The target is Golgi-associated plant pathogenesis-related protein 1-like, from Percomorphaceae.

Target sequence: MAEAGFRQEFLETHNKLRELHNASPLKYNSELNAAAQKWAEYLVTKGDLDHSKTEDGENVFFMSSSKPIKATGKEAVDSWYSEIKDYDWNNPGFQSNTGHFTQVVWKSSTELGVGVGVTTDGNTLFVVGQYRPPGNVLGSFPENVDKKSSE

Starting minibinder sequence: QNSYNSITFFPDGKTVIIDLLYLTVYFYDENGKLVEVEPMTKKEIRKLIREIKKKYDWVLGRHI

Backbone model:
């Protein structure tokens, strides 16, 4: 189960970024946390990325290092959000290389879940984020993905 | 959903980031300033990664 400090930072990082994009803060949902945690534990046994079979939105993150990882709740969210550099603001819609960013800031998503799995040696980390209602609904990008408020 | 891949290593207090999706290497100085951007082929990147893993600590990040 994700540690309390990790959970707090994961949520706060989402909500700071969401505020920049005029999206309301997310709150944790216990069903989503449980599902995300089960999937993260499975991914540790699998040893690679995969999506769960869920109707909820889902972002999955993998970090591997030559040394044991001291992960915070920020790295996965920053990785997903970094896709903003590739988002086409003149043609809003699904792009396979920006779908994690758009889920992070998706205005109509209101609930979040997080799961964390770490290998025994501490060198590999999986983070699973789940979102309800799901984002990335085709045709709904203009009203759900805003530019940063200063723009 | 598409994946994102990068590997980062830290030679001599500097930072080098290899973007595995766009096949580009970013070189940063000791102060974190970007000083060079070099596109590479898949073959060149595989060779570079093998050499990095022998000599430097590294961090691989991926998502889907």
């Amino acid at each position: 189960m994700a540690e309390a400090g990790f959970r707090q930072e994961f949520l706060e990082t989402h909500n700071k970024l969401r505020e920049l994009h005029n999206a309301s803060p997310l709150k944790y949902n216990s069903e989503l946390n449980a599902a995300a945690q089960k999937w993260a534990e499975y991914l540790v046994t699998k040893g690679d990325l995969d999506h769960s079979k869920t109707e909820d939105g889902e972002n999955v993150f993998f970090m591997s290092s030559s040394k044991p990882i001291k992960a915070t709740g920020k790295e996965a969210v920053d990785s997903w959000y970094s896709e903003i550099k590739d988002y086409d603001w003149n043609n809003p819609g699904f792009q396979s290389n920006t779908g994690h960013f758009t889920q992070v800031v998706w205005k109509s998503s209101t609930e979040l879940g997080v799961g964390v799995g770490v290998t025994t040696d501490g060198n590999t980390l999986f983070v699973v984020g789940q979102y309800r209602p799901p984002g990335n609904v085709l045709g709904s990008f203009p009203e759900n993905v805003d530019k940063k408020s200063s723009e | 959903q598409n994946s994102y891949n990068s590997i980062t290593f830290f030679p001599d207090g500097k930072t080098v980031i290899i973007d595995l999706l766009y096949l580009t290497v970013y070189f940063y100085d000791e102060n974190g300033k970007l000083v060079e951007v070099e596109p590479m082929t898949k073959k060149e990147i595989r060779k570079l990664i093998r050499e990095i893993k022998k000599k430097y600590d590294w961090v691989l990040g991926r998502h889907i």

All structures and binding effects described here were predicted by computation, and none was measured.

In the first trial, introducing R62Y lowered predicted binding to the target. Binder Arg62 sat in the C-terminal strand, where it paired its backbone with target Phe62, lay against target Leu49 and Phe62, and formed a salt bridge with target Asp48. The tyrosine variant could not be placed reliably on the target. A rigid, neutral ring was probably a poor substitute for a flexible chain with a charged tip, and the starting design remained the parent sequence.

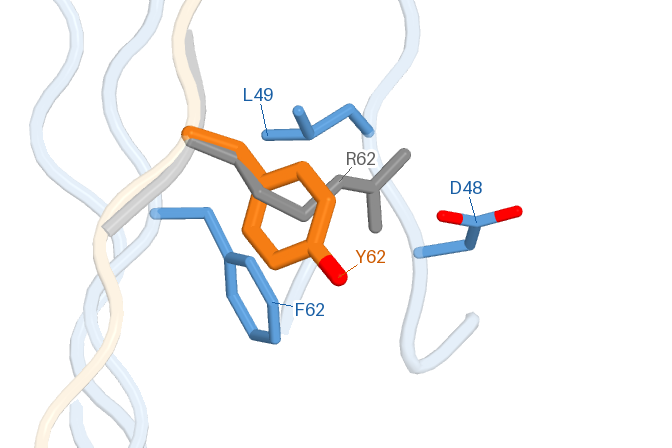
R62Y, with the old side chain in gray, the new one in orange, and target Asp48, Leu49 and Phe62 in blue. Each close-up shows one of several predicted models, with close polar atoms joined by dashes; the discussion ignores those that don't recur across predictions.

The W58Y variant was assessed next, and was predicted to bind less strongly than the parent sequence. Binder Trp58, in the loop leading into that strand, rested on target Ser64, Ser65 and Ser66 and made backbone hydrogen bonds to the latter two. Tyrosine gave no dependable model of the complex, suggesting that the broad indole helped to seat this loop.

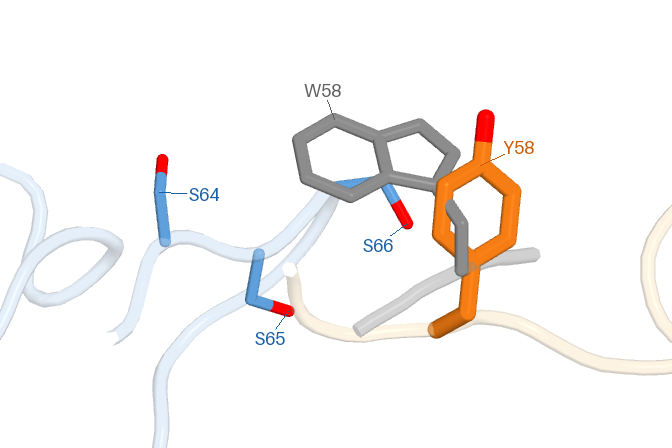
W58Y beside target Ser64, Ser65 and Ser66.

The L60K replacement seemed to hurt binding in the prediction. Binder Leu60 had leaned on target Phe62 while its backbone paired with target Ser64, and with lysine the binding mode became uncertain. Lysine can make the same backbone bonds, so the trouble presumably lay in the side chain, perhaps in its positive charge.

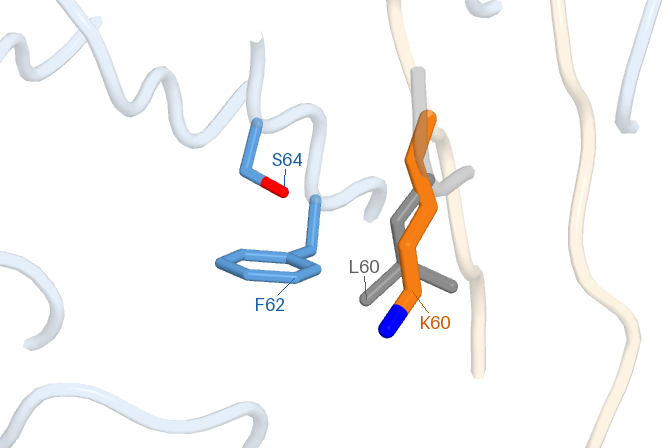
L60K with target Phe62 and Ser64.

Introducing L60I also lowered computed binding. Isoleucine is as hydrophobic as the leucine that met target Phe62, yet this variant had no well-defined position on the target. Hydrophobicity alone was apparently insufficient, and branching next to the backbone may have fitted poorly against the ring.

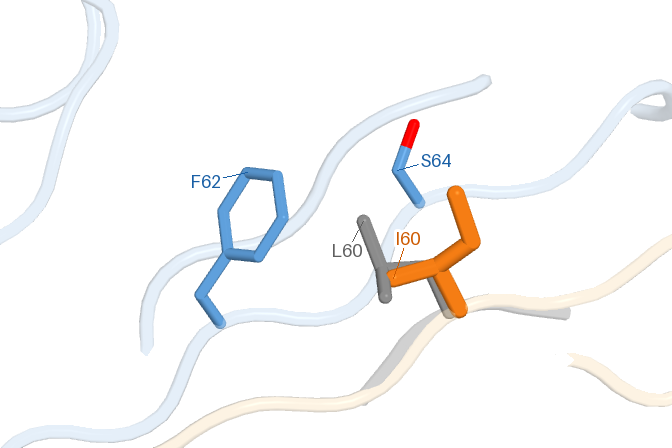
L60I with target Phe62 and Ser64.

When G61I was assessed, the variant was predicted to bind more strongly than the parent sequence. Binder Gly61, in the C-terminal strand, had only grazed target Phe62. Isoleucine reached target Phe61 and Met63, whose side chains share one face of the target strand, while binder His63 gave up its contact with Phe61. The gain plausibly came from covering this hydrophobic patch and from exchanging a flexible glycine for a residue that favors strands. G61I was carried forward.

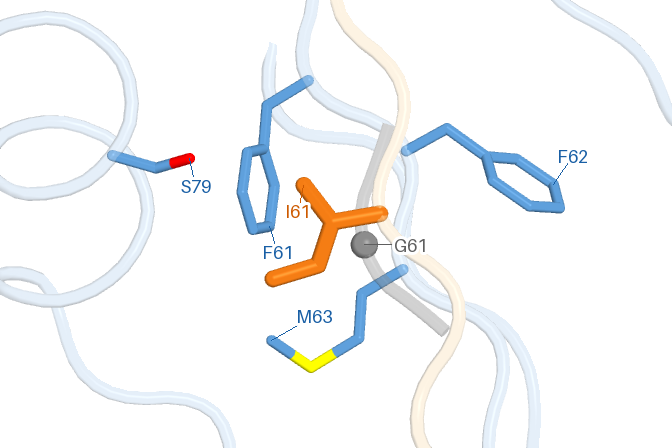
G61I among target Phe61, Phe62, Met63 and Ser79.

On this new parent sequence, W58F appeared to hurt predicted binding severely. The tryptophan had covered target Ser64 through Ser66, whereas phenylalanine yielded no trustworthy arrangement of the two chains. A smaller ring with no polar group seemed ill suited to this serine-rich surface.

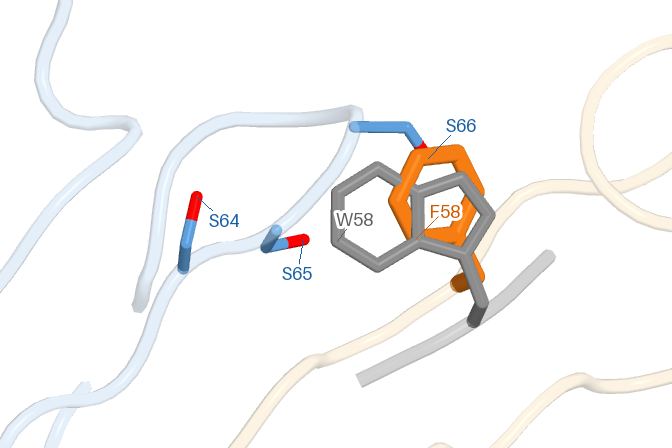
W58F beside target Ser64, Ser65 and Ser66.

Introducing R62N reduced modelled binding. Asparagine kept the backbone pairing with target Phe62 and the contacts with target Leu49 and Phe62, but lost the salt bridge to target Asp48. Elsewhere, binder Asn2 met target Ser96, and binder His63 regained target Phe61 while losing its hydrogen bond to target Glu83. Loss of the positive charge would account for both this result and the tyrosine one, although the other shifts may have contributed.

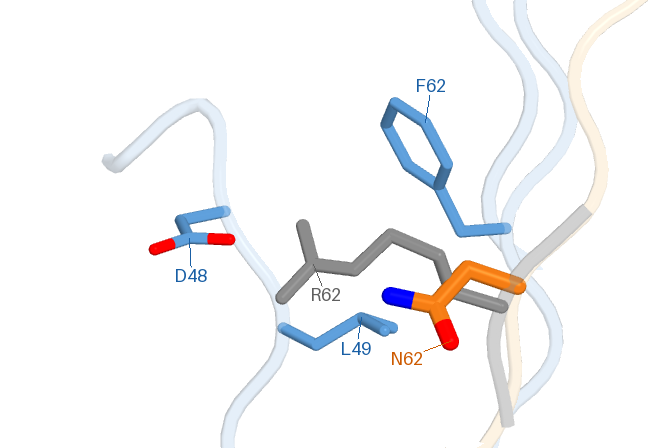
R62N with target Asp48, Leu49 and Phe62.

The I61W variant was predicted to bind far less strongly than the parent sequence. Where binder Ile61 had fitted against target Phe61 and Met63, tryptophan left the complex without a reliable geometry. The indole may have been too bulky to sit comfortably beside the paired strands.

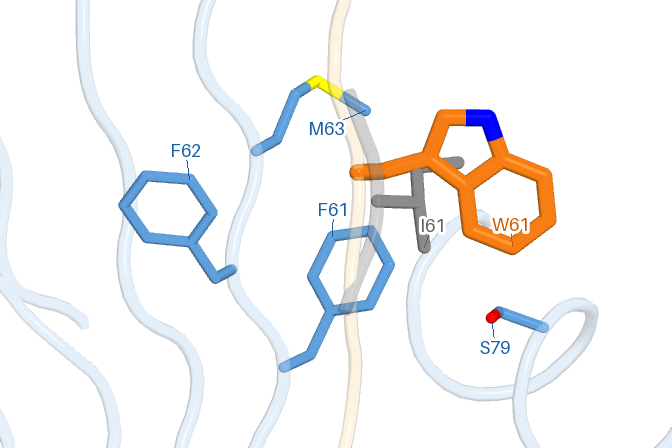
I61W among target Phe61, Phe62, Met63 and Ser79.

Made together, W58H and H63M seemed to do great harm to computed binding. In the parent sequence, binder Trp58 lay along target Ser64 through Ser66, while binder His63 hydrogen-bonded to target Ser79 and Glu83 and touched target Trp80 and His100. The double variant could not be positioned with any certainty. The earlier losses at binder position 58 made W58H a reasonable suspect, but this trial could not separate the two replacements.

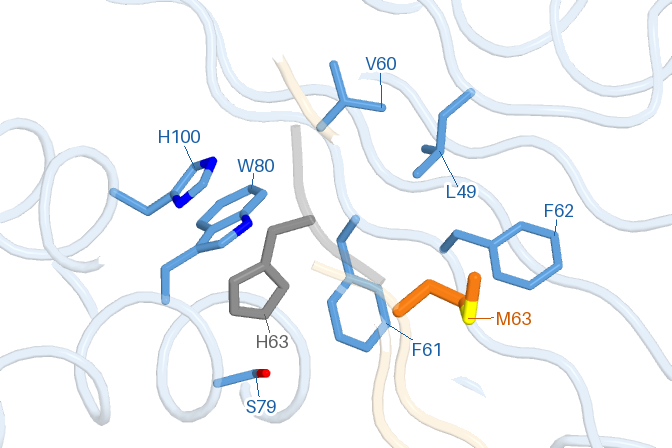
H63M, with the variant laid onto the earlier design's pose, near target Phe61, Ser79, Trp80 and His100.

Introducing W58Y, now with binder Ile61 present, again lowered predicted binding. This time the complex could be interpreted. Tyrosine preserved the backbone hydrogen bonds to target Ser65 and Ser66, but rested only on Ser66, giving up the packing against Ser64 and Ser65. Binder His63 also switched a hydrogen bond from target Glu83 to target His100. The smaller footprint supported the idea that tryptophan was valuable for the surface it spanned.

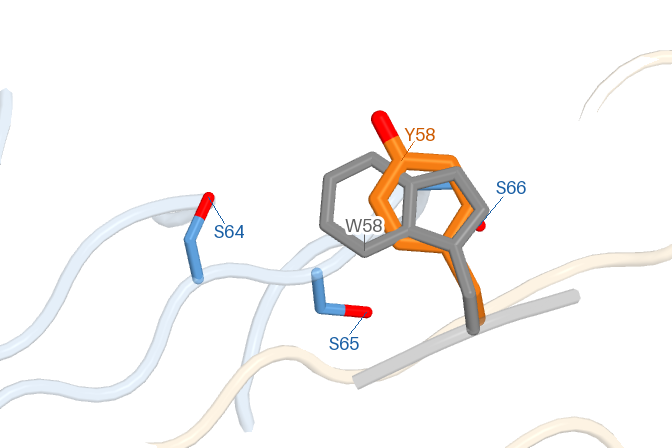
W58Y beside target Ser64, Ser65 and Ser66.

The T8V replacement looked very damaging to modelled binding. Binder Thr8, in the first strand, had no persistent contact with the target, and the valine variant found no convincing placement, so the contacts did not explain the loss. Valine exchanges a hydroxyl for a methyl, and that hydroxyl might have supported the binder's own fold.

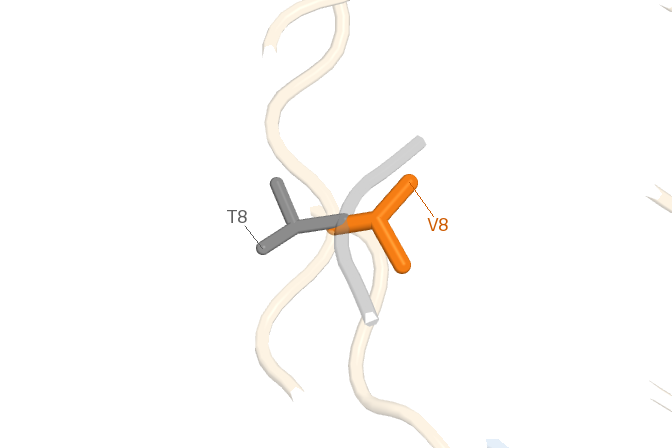
T8V, with the variant laid onto the earlier design's pose and no target residue near enough to be drawn.

Introducing L60E raised predicted binding. Glutamate did what leucine had done, lying against target Phe62 and pairing its backbone with target Ser64, and no new salt bridge appeared to explain the gain. Its methylenes may have supplied enough contact with the ring while the carboxylate suited the surroundings better. A preference for negative charge would also fit the result with lysine. L60E joined G61I in the parent sequence.

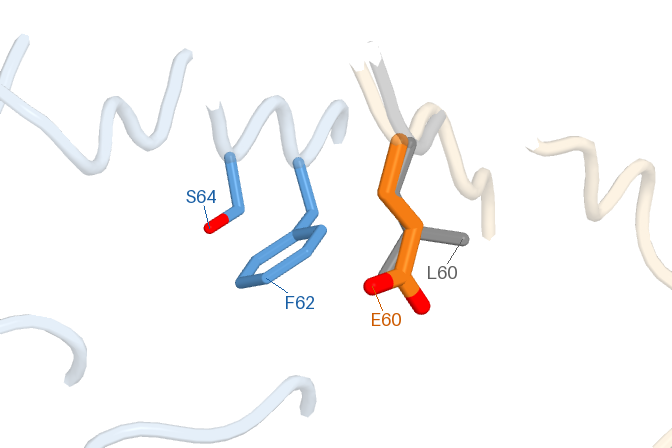
L60E with target Phe62 and Ser64.

The N2D variant was computed to bind about as strongly as the parent sequence. Binder Asn2, in the N-terminal loop, was by then hydrogen-bonded to target Ser96, whereas aspartate only brushed target Leu49. That hydrogen bond apparently contributed little, and the replacement was not kept.

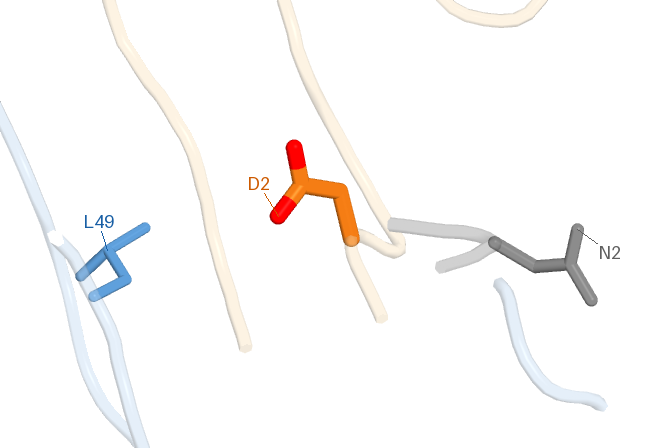
N2D near target Leu49, with the old binder laid onto the new pose.

H63Y seemed roughly neutral for predicted binding. Tyrosine lost the histidine's hydrogen bonds to target Ser79 and Glu83, but stayed against target Ser79, Trp80, Glu83 and His100 and added target Phe61. Binder Tyr22 also lost its hydrogen bond to target Asn97. Extra nonpolar contact may have offset the missing polar bonds in this partly aromatic pocket. The parent sequence retained His63.

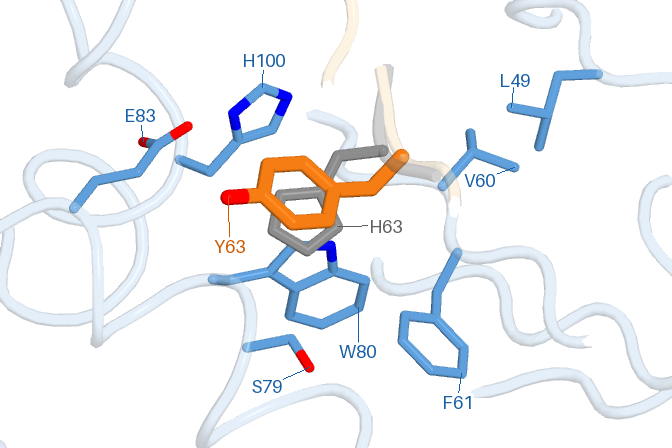
H63Y among target Phe61, Ser79, Trp80, Glu83 and His100.

Introducing I61W, this time alongside binder Glu60, sharply lowered computed binding. Tryptophan contacted target Phe61 and Met63 just as isoleucine had, so the identity of its neighbors did not explain the drop. Both tryptophan trials suggested that this site preferred a compact, strand-favoring side chain to a large ring.

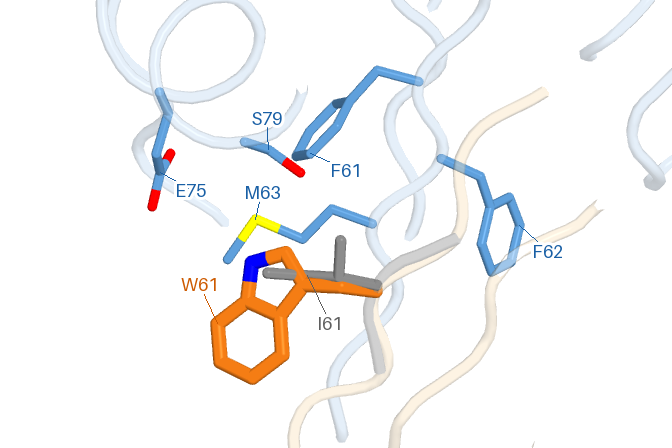
I61W among target Phe61, Phe62, Met63, Glu75 and Ser79.

When E60A was assessed, the variant was predicted to bind far more weakly than the parent sequence. Alanine kept the backbone pairing with target Ser64 but no longer reached target Phe62, while binder His63 picked up target Phe61. Backbone pairing alone therefore seemed insufficient here. Since alanine removed both reach and charge, either could have mattered.

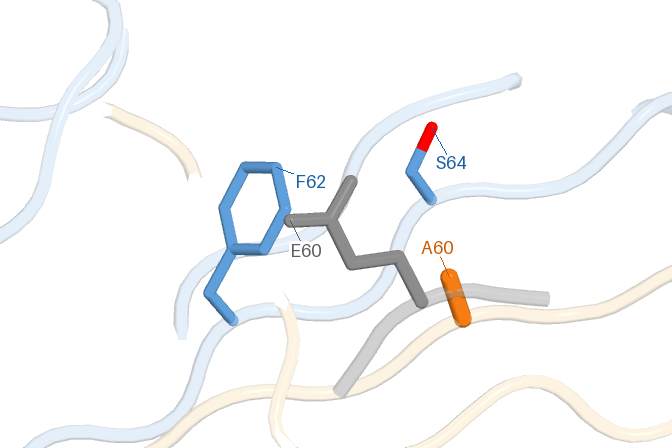
E60A with target Phe62 and Ser64.

The combination of P11F and H63M seemed to help binding in the prediction. Binder position 11, in the first strand, made no lasting target contact as either proline or phenylalanine. Binder Met63 nestled against target Phe61, Ser79, Trp80 and Glu83, gaining Phe61 while giving up the histidine's hydrogen bonds and its contact with target His100. The bond from binder Tyr22 to target Asn97 was lost as well. Flexible, nonpolar methionine may have suited the aromatic walls of the pocket, but binder Phe11 could have acted through the fold, so neither replacement could take the credit alone. Both were kept, and the result added to the suspicion that W58H had caused the earlier pair's loss.

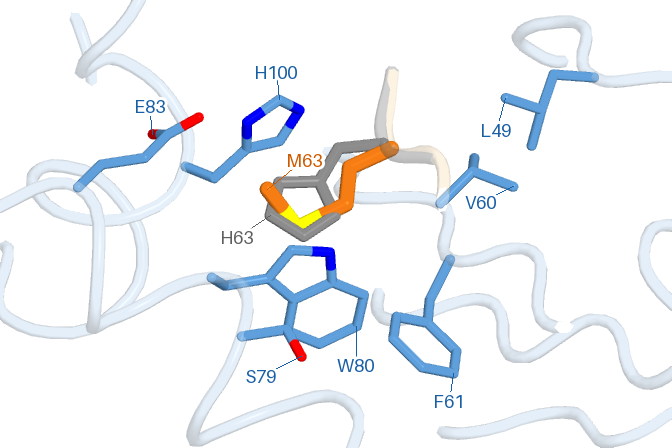
H63M among target Phe61, Ser79, Trp80, Glu83 and His100.

The best design thus carried P11F, L60E, G61I and H63M. It was predicted to bind far better than the starting design, and its interface was modelled with confidence.

Final sequence: QNSYNSITFFFDGKTVIIDLLYLTVYFYDENGKLVEVEPMTKKEIRKLIREIKKKYDWVEIRMI

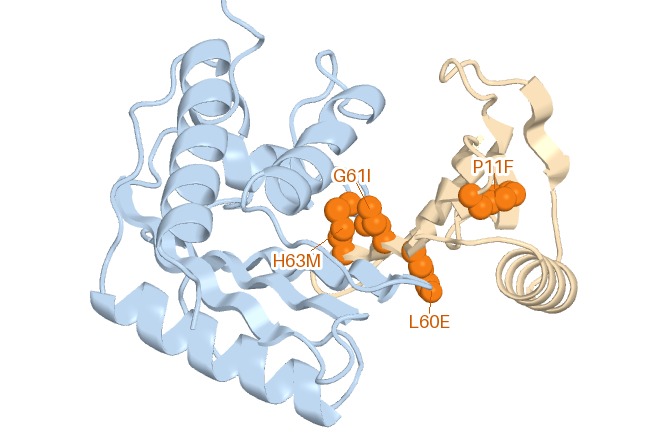
The whole final complex, with the target in pale blue, the binder in pale orange, and side chains that differ from the start as orange spheres.

Taken together, the predictions favored a binder whose C-terminal strand ran along the target strand, with binder residues 60, 62 and 64 pairing their backbones with target Ser64, Phe62 and Val60, respectively. In the preceding loop they favored binder Trp58 across the target serines, and every variant with a smaller ring there fared worse. Binder Asp57 formed a salt bridge with target Lys67, binder Val59 met target Met63, and binder Ile64 lay among target Leu49, Asp50, His51 and Val60, although none of these three was varied.

Within the strand, binder position 60 did best with a side chain long enough to reach target Phe62, glutamate ahead of leucine, and poorly with lysine, isoleucine or alanine. Position 61 called for a compact hydrophobic residue against target Phe61 and Met63, with isoleucine preferred to glycine and strongly preferred to tryptophan. Position 62 favored arginine over tyrosine or asparagine, though its salt bridge to target Asp48 was absent from the final model and may not have been the whole reason. Position 63 was more tolerant, accepting histidine, tyrosine or, together with P11F, methionine, which suggested that filling the pocket by target Trp80 mattered more than particular hydrogen bonds. Away from the interface, the predictions favored keeping binder Thr8, where even the similarly shaped valine was costly.